User: What is the target?

Expert: It is a Bacillaceae hydrolase of the Cof group, in subfamily IIB of the haloacid dehalogenase superfamily, or possibly one domain of it.

User: Where does this 118-residue nanobody sit on it?

Target sequence: MKCFSIDLDGTLLNSQHEISEENLKTLSDLQAQGHCLILNTGRAYADVKKIKAIQEMKLPIFCVNGSVLFSENGELLYEATIPIPVYKDLFSFLKEMGVGILVYTNDGGFPSTLPPLHHKSKEELDAIFTQFNYDAILEKEELKIYKLIALVHIDQLARIDEVKKSLFGKFDLTMASSFPNNIEITSGEAHKGKALIRYQQMMNQKFEEIIAFGDGGNDLGQFEVADIAVAMGNAPRHIQQAANIVTKSNDEDGFSYAVRHLLNS

Starting nanobody: QVQLQESGGGLVQAGGSLRLSCAASGSILTDDVMGWYRQAPGKEREFVAAIAYGGIAKYADSVKGRFTISRDNAKNTVYLQMNSLKPEDTAVYYCAVFRLIRLDEDYWGQGTQVTVSS

Predicted complex (target, then binder):
Amino acid sequence: MKCFSIDLDGTLLNSQHEISEENLKTLSDLQAQGHCLILNTGRAYADVKKIKAIQEMKLPIFCVNGSVLFSENGELLYEATIPIPVYKDLFSFLKEMGVGILVYTNDGGFPSTLPPLHHKSKEELDAIFTQFNYDAILEKEELKIYKLIALVHIDQLARIDEVKKSLFGKFDLTMASSFPNNIEITSGEAHKGKALIRYQQMMNQKFEEIIAFGDGGNDLGQFEVADIAVAMGNAPRHIQQAANIVTKSNDEDGFSYAVRHLLNS
Amino acid sequence: QVQLQESGGGLVQAGGSLRLSCAASGSILTDDVMGWYRQAPGKEREFVAAIAYGGIAKYADSVKGRFTISRDNAKNTVYLQMNSLKPEDTAVYYCAVFRLIRLDEDYWGQGTQVTVSS
């Protein structure tokens, strides 16, 4: 039994944020052949379940870059959070660096600081990023923090490396960029590759082969543990260079192209 | 990929009330902020209210205490309850969705006219 670990945004989803009919057929054919399909995404479970085609499928879903793992039946298998004391220090550190901050919790996502969206007026930016009292969030009895996202101005993309270097070694965290202007920050226990290893242990079975599909920096972890790493044609060069195979883009059915023409040879 | 459709506008006397609705088609993510803007004739578009997925809201000073924004996440719909309407509230009201995690991604409706007569 082979395992296909598949990223969503920029991989299985096209630029319209839909799964093409060609990709749906390929997924169905792989399941009919007895292969394991896993969605391995940075998205929250609620956002994955909004995709109609996925609602109709039974497969394991790894969410929030390996922070939350669900079985094919929708049962929670594993979760990793950022401890509240670590969150407080991390938030203060990022705020002092002057980057935009999004906080993803069990009560949804909260924008906290103003991102640098140069095409918007000051009032529009203020409305988008409410100065939120994060101390009030901390009073919630069941607060869980899964992810922070650091955001920089699109004209200051070089700051991404600055933020990563400044955070390196300070906290037990996983950091990966999913877009050029962001860093997604999760628990050090949360990683797309660690999720695959952890899932194999839960199943008490090693897959014959793990084939990982991705386009972003948060996919490098699953590429490391995969037997075959497949980068999408839309992926940045350094992501393509970390893969065994480069397929067509997400808008050219690159997932299906790889399965049918690059992996079956 | 997100399409927005406003409804509920119309003509109302000063002191009256209206409730605007905006239904979104397509995926609304848990990180998306939904809101209302308005544009009076000859003026620039201005902020009215915004609401995060978890229900935290922000209002322009000119409408605070009179307008209430709410959202139904199951229906991907945002509402604006407008009370104690003034002639100065006369404008085209626009629904907006801001997708903050991705570069420069926002969506706007076509607008609905609100006219407050004295």

Expert: The binder's CDR1 lies against target Asp47 and Lys50, and its CDR2 against Phe110 and Phe132. CDR3 reaches the target's hydrophobic Leu102, Ile149 and Phe179, along with His119 and Lys120. Numbering is sequential along each chain, with no antibody scheme. Every structure and outcome here is a computed prediction, not a laboratory measurement.

User: Is binding impaired by p.Thr30Lys in the binder?

Expert: Yes, it is predicted to be impaired. Thr30 in CDR1 hydrogen-bonds to target Asp47 through both backbone and side chain, whereas the lysine variant has no reliable pose. A short hydroxyl side chain probably suits this spot better than a long, complementary charge.

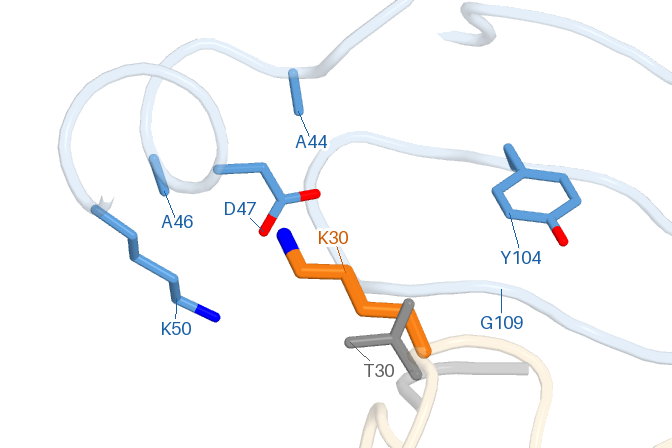
Replacement p.Thr30Lys near target Asp47 and Lys50, with the old side chain gray, the new one orange and target residues blue. In every panel, a dashed line is a polar contact in that particular model; some don't hold up in repeat predictions, and the text doesn't count them.

User: Where does p.Lys58Ser/p.Phe98Arg/p.Ile101Leu/p.Arg102Leu stand relative to the incumbent, the best design so far?

Expert: Level with it in predicted binding. The pose shifts, and in CDR2, Ser58 trades lysine's contact with target Thr130 for Gln131 and Phe132. In CDR3, Arg98 still meets target Ile128 but approaches the like-charged Lys120, while the leucines keep target Ile149 and Phe179. Gains and losses may cancel. The starting design stays, as ties are not carried forward.

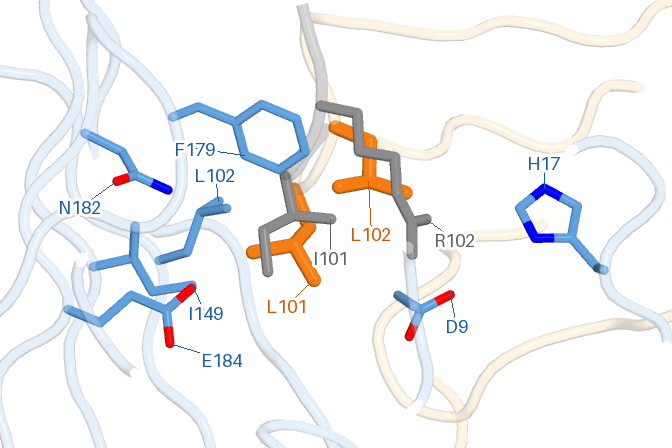
Replacements p.Ile101Leu/p.Arg102Leu near target Ile149 and Phe179.

User: Rate p.Arg102Asn as a modification to binding.

Expert: Neutral, by prediction. Arginine rests against target Phe179 and the shorter asparagine only grazes it, so that contact seems dispensable.

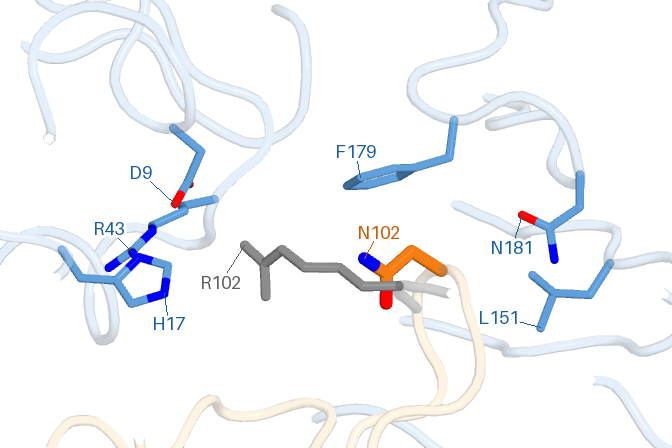
Replacement p.Arg102Asn near target Phe179 and Asn181.

User: Categorise p.Ala50Phe/p.Tyr53Arg: affinity-enhancing, affinity-reducing or affinity-neutral.

Expert: Affinity-reducing, in the model. In CDR2, Ala50 has no stable contact and Tyr53 leans on target Gly108. The variant cannot be placed reliably, and either the added bulk or the exchange of a ring for a charge could be responsible.

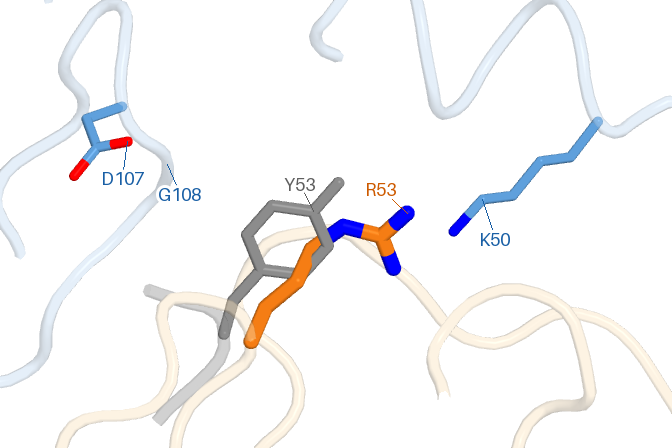
Replacement p.Tyr53Arg near target Asp107 and Gly108.

User: For p.Ile28Gln/p.Ile101Leu, which way does binding move, if at all?

Expert: Downward: predicted binding deteriorates. The backbone of Ile28 in CDR1 bonds to target Lys50, and Ile101 contacts target Ile149, but the variant's pose is uncertain. Leu101 appears in an earlier tie, which casts suspicion on Gln28 without isolating it.

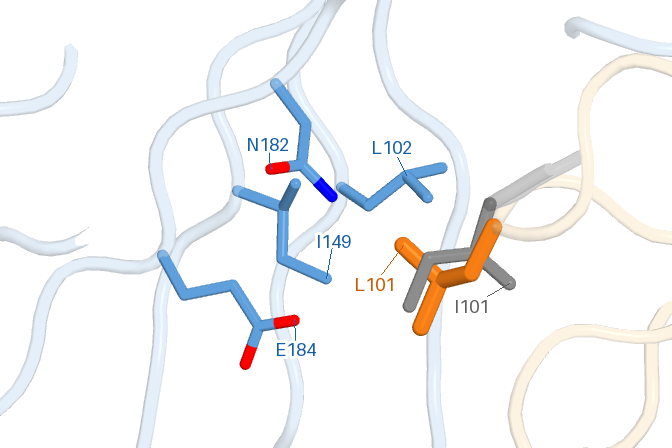
Replacement p.Ile101Leu, laid onto the earlier design's pose, near target Leu102 and Ile149.

User: Is binding impaired by p.Lys58Ser/p.Asp104Glu?

Expert: Not at all; it is predicted to be enhanced, and this variant becomes the incumbent. Ser58 sits against target Phe132 instead of Thr130, and framework Phe47 gains target Ile128. In CDR3, Glu104 gives up aspartate's hydrogen bond to target His119 and only brushes Leu117 and Ile154. A small residue at 58 may let the binder settle closer, though neither replacement is tested alone.

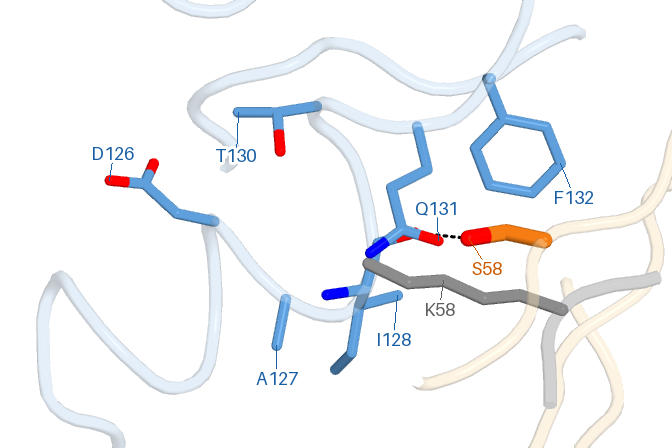
Replacement p.Lys58Ser near target Thr130, Gln131 and Phe132.

User: Where does p.Ser58Asn/p.Phe98Trp/p.Ile101Pro/p.Arg102Asn stand?

Expert: Behind the incumbent in predicted binding, with no dependable pose. In the incumbent, Ser58 meets target Phe132, Phe98 grazes target Leu117, Ile101 meets target Ile149, and Arg102 now forms a salt bridge with target Asp9. Proline could distort CDR3, but all four replacements share the result.

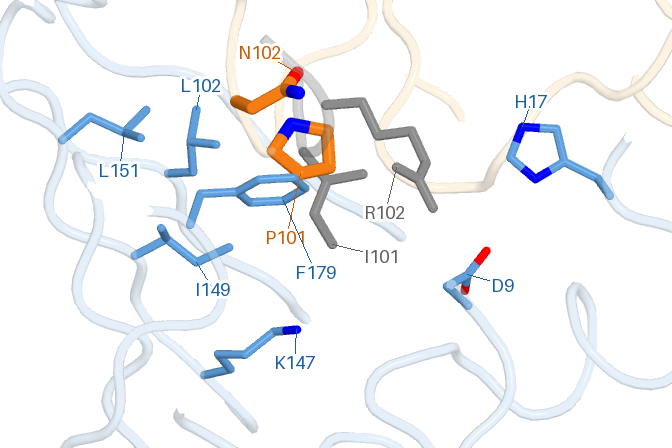
Replacements p.Ile101Pro/p.Arg102Asn near target Asp9, Ile149 and Phe179.

User: How would you rate p.Leu100Ala?

Expert: Most likely neutral for modelled binding. This CDR3 leucine only skims target Pro111, Leu117 and Leu151, and alanine keeps a light touch on Leu151. There seems to be little packing to lose.

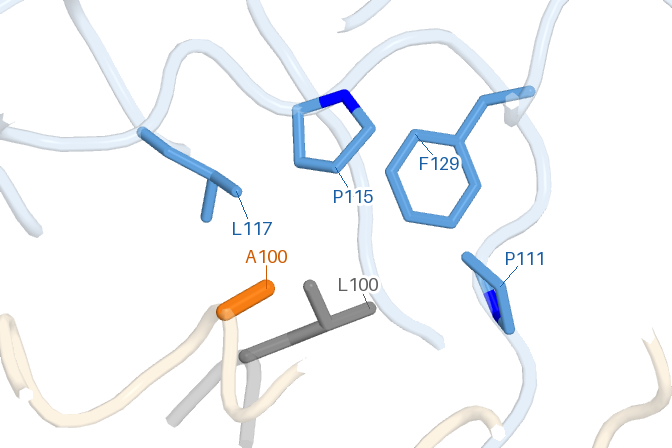
Replacement p.Leu100Ala near target Pro111 and Leu117.

User: Which affinity category fits p.Thr30Asp/p.Ile101Trp?

Expert: Affinity-reducing, as computed. Thr30 hydrogen-bonds to target Asp47, Tyr104 and Gly109, and Ile101 lies against target Ile149. No trustworthy pose emerges for the variant. Aspartate might repel target Asp47, and tryptophan might be too large for isoleucine's place.

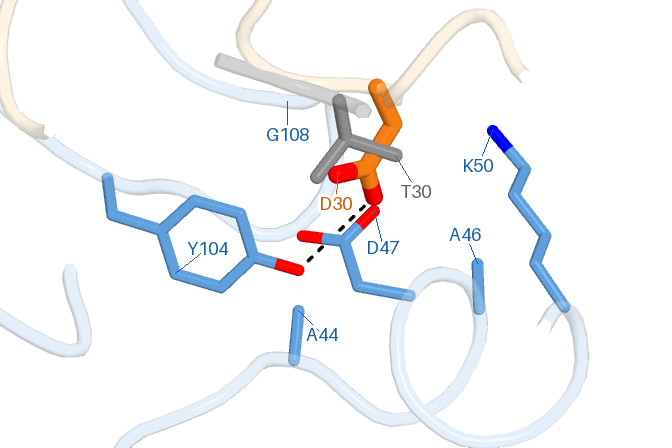
Replacement p.Thr30Asp near target Asp47 and Tyr104.

User: Indicate the direction of any change in binding for p.Leu29Ser/p.Gly54Ser/p.Ser58Asn/p.Ile101Pro.

Expert: Steeply downward, the prediction says. In the incumbent, Leu29 in CDR1 rests on target Asp47 and the backbone of Gly54 in CDR2 bonds to target Lys140, while positions 58 and 101 hold target Phe132 and Ile149. With all three loops altered, the pose is unresolved. Asn58 and Pro101 again appear together in a loss, so their effects remain entangled.

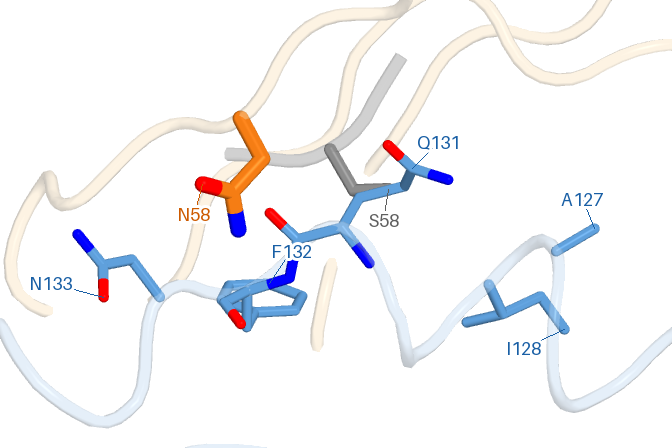
Replacement p.Ser58Asn near target Gln131 and Phe132.

User: Does p.Leu29Met/p.Ala57Pro/p.Arg102Gln/p.Glu104Asp impair binding?

Expert: No, predicted binding is preserved. Met29 keeps target Asp47 and adds Arg43, while Pro57 loses alanine's faint contact with target Phe132. Gln102 retains target Phe179 without the Asp9 salt bridge or the nearby like charge of Arg43, perhaps an even trade. Asp104 is as marginal as the glutamate, just grazing target Pro116.

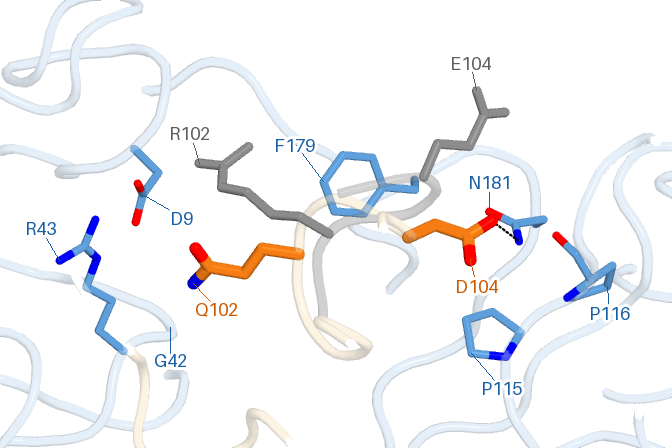
Replacements p.Arg102Gln/p.Glu104Asp near target Asp9, Pro116 and Phe179.

User: Where does p.Val33Arg/p.Leu100Tyr stand against the incumbent?

Expert: Far behind in predicted binding. Val33 in CDR1 sits on target Pro111, which Leu100 also skims, and the variant finds no convincing pose. Both replacements bring larger, more polar groups to a hydrophobic patch, so crowding is plausible, from either or both.

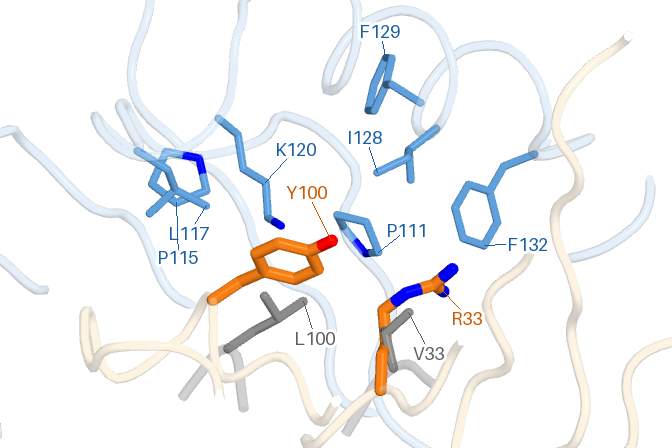
Replacements p.Val33Arg/p.Leu100Tyr near target Pro111, Leu117 and Phe129.

User: Rate p.Leu103Ala for its effect on binding.

Expert: Neutral, according to the model. Leu103 in CDR3 contacts target Ile154 and Asn181, and alanine makes no lasting contact. The leucine apparently contributes little.

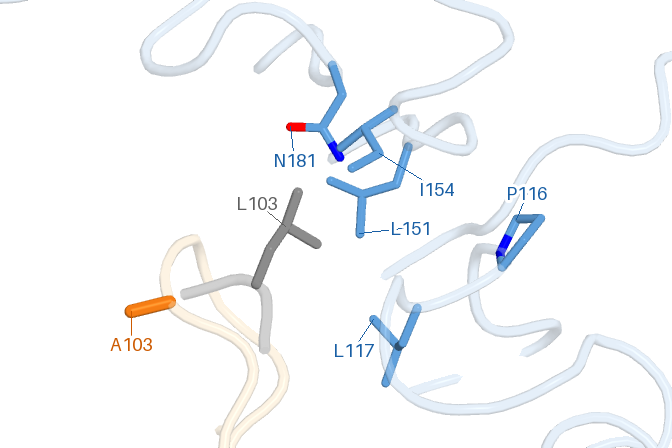
Replacement p.Leu103Ala near target Ile154 and Asn181.

User: Categorise the effect of p.Phe98Leu/p.Leu103Tyr on affinity.

Expert: Predicted to be affinity-neutral. Leu98 lies against target Lys120, where phenylalanine only grazes Leu117. Tyr103 exchanges target Ile154 for His118 and Phe179, and hydrogen-bonds to Asn181. The new contacts bring no net gain, which fits a permissive position 103.

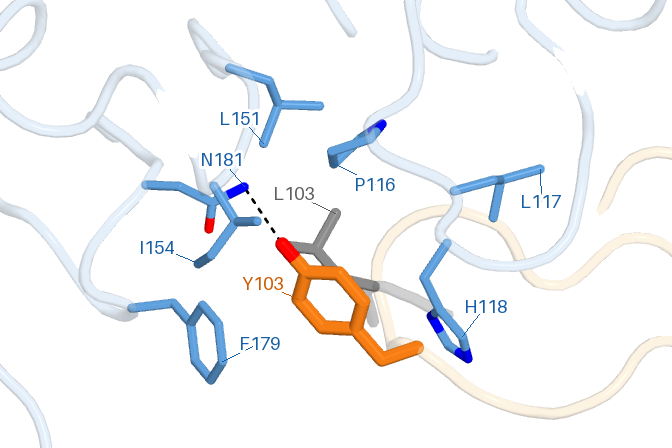
Replacement p.Leu103Tyr near target His118, Phe179 and Asn181.

User: In which direction, if any, does p.Ile51Ala/p.Ile56Leu/p.Tyr59Ser/p.Arg102Asp move binding?

Expert: Upward: predicted binding improves, making this the incumbent. In CDR2, Leu56 keeps target Phe110 and Ile137 and exchanges Ala136 for Phe132, Asn133 and Tyr134. Ser59 makes a backbone hydrogen bond to target Gln131, which tyrosine hardly reaches, and position 51 has no steady contact either way. Asp102 gives up the salt bridge to target Asp9 but also the like charge beside Arg43. Elsewhere, binder Asp31 bonds to target Tyr104, and binder Tyr37 to target Lys120 and Glu124. A better fit on the aromatic patch may help, but the credit cannot be divided.

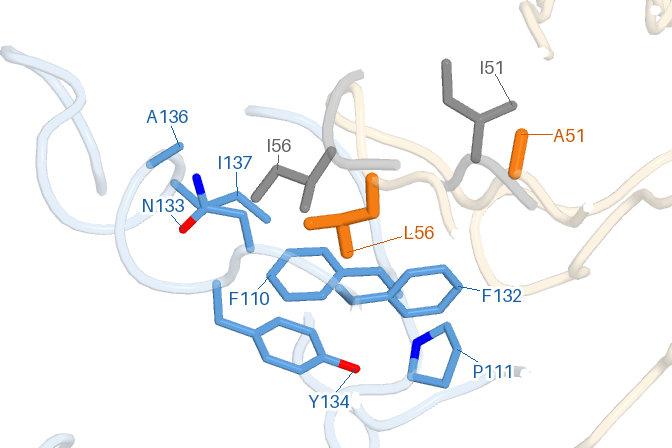
Replacements p.Ile51Ala/p.Ile56Leu near target Phe110, Phe132 and Tyr134.

User: Is binding impaired by p.Leu29Arg?

Expert: No, the prediction has it enhanced, and the variant takes over as incumbent. Arginine keeps leucine's contact with target Asp47 and adds a salt bridge to Asp9 and a hydrogen bond to His17. Binder Gln1 also gains a backbone bond with target Gln16. The long, charged side chain probably reaches polar partners that leucine and methionine cannot use, outweighing the nearby positive charge of target Arg43.

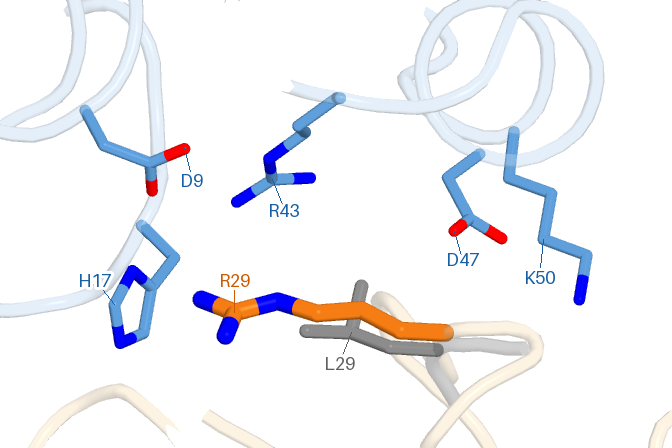
Replacement p.Leu29Arg near target Asp9, His17, Arg43 and Asp47.

User: Where does p.Phe98Arg stand relative to the incumbent?

Expert: Far behind in predicted binding. Phe98 now lies against target Lys120 and Ile128; arginine loses that packing and puts a positive charge beside Lys120. Contacts also rearrange elsewhere, and binder Gln1 loses its bond to target Gln16. Arg98 appears in an earlier tie, with other replacements and a shifted pose that keeps Ile128. Repulsion may therefore cost most when no packing offsets it.

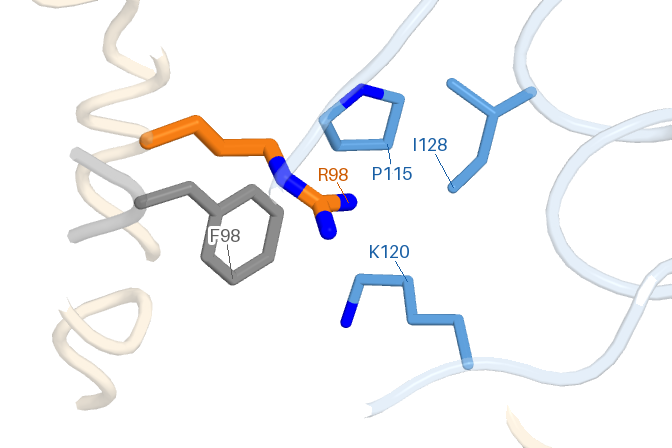
Replacement p.Phe98Arg near target Lys120 and Ile128.

User: Which design is best overall?

Expert: The one carrying p.Leu29Arg/p.Ile51Ala/p.Ile56Leu/p.Lys58Ser/p.Tyr59Ser/p.Arg102Asp/p.Asp104Glu. It is predicted to bind far better than the start, with moderate confidence in the interface.

Final sequence: QVQLQESGGGLVQAGGSLRLSCAASGSIRTDDVMGWYRQAPGKEREFVAAAAYGGLASSADSVKGRFTISRDNAKNTVYLQMNSLKPEDTAVYYCAVFRLIDLEEDYWGQGTQVTVSS

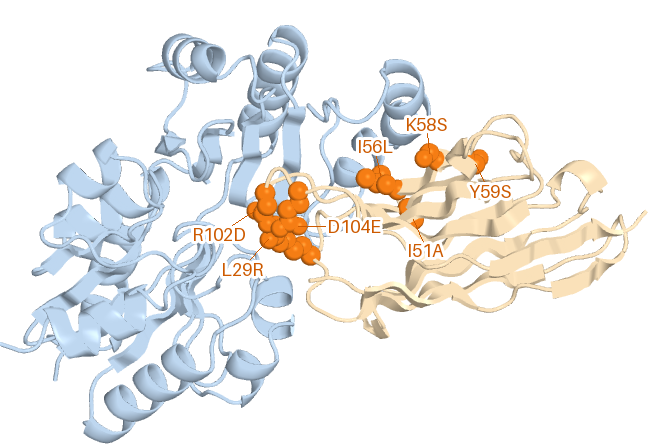
The whole final complex, with the target pale blue, the binder pale orange and side chains that differ from the start as orange spheres.

User: What does this target want from a binder?

Expert: The predictions favor a polar CDR1, with arginine at 29 reaching target Asp9 and His17, and threonine at 30 bonding to target Asp47. They also favor phenylalanine at 98, against target Lys120 and Ile128, though leucine is tolerated in one combination. Single replacements support these three positions.

With evidence only from combinations, they favor leucine at 56 on the target's Phe110, Phe132 and Tyr134 patch, serines at 58 and 59 beside target Gln131, and modest aliphatic side chains at 33 and 101. Binder position 102 accepts varied chemistry, and 100 and 103 can each shrink to alanine.

The predictions argue against charge at binder position 30 and against arginine at 98 in the final pose. Less certainly, they disfavor extra bulk near target Pro111, and proline or tryptophan at binder position 101.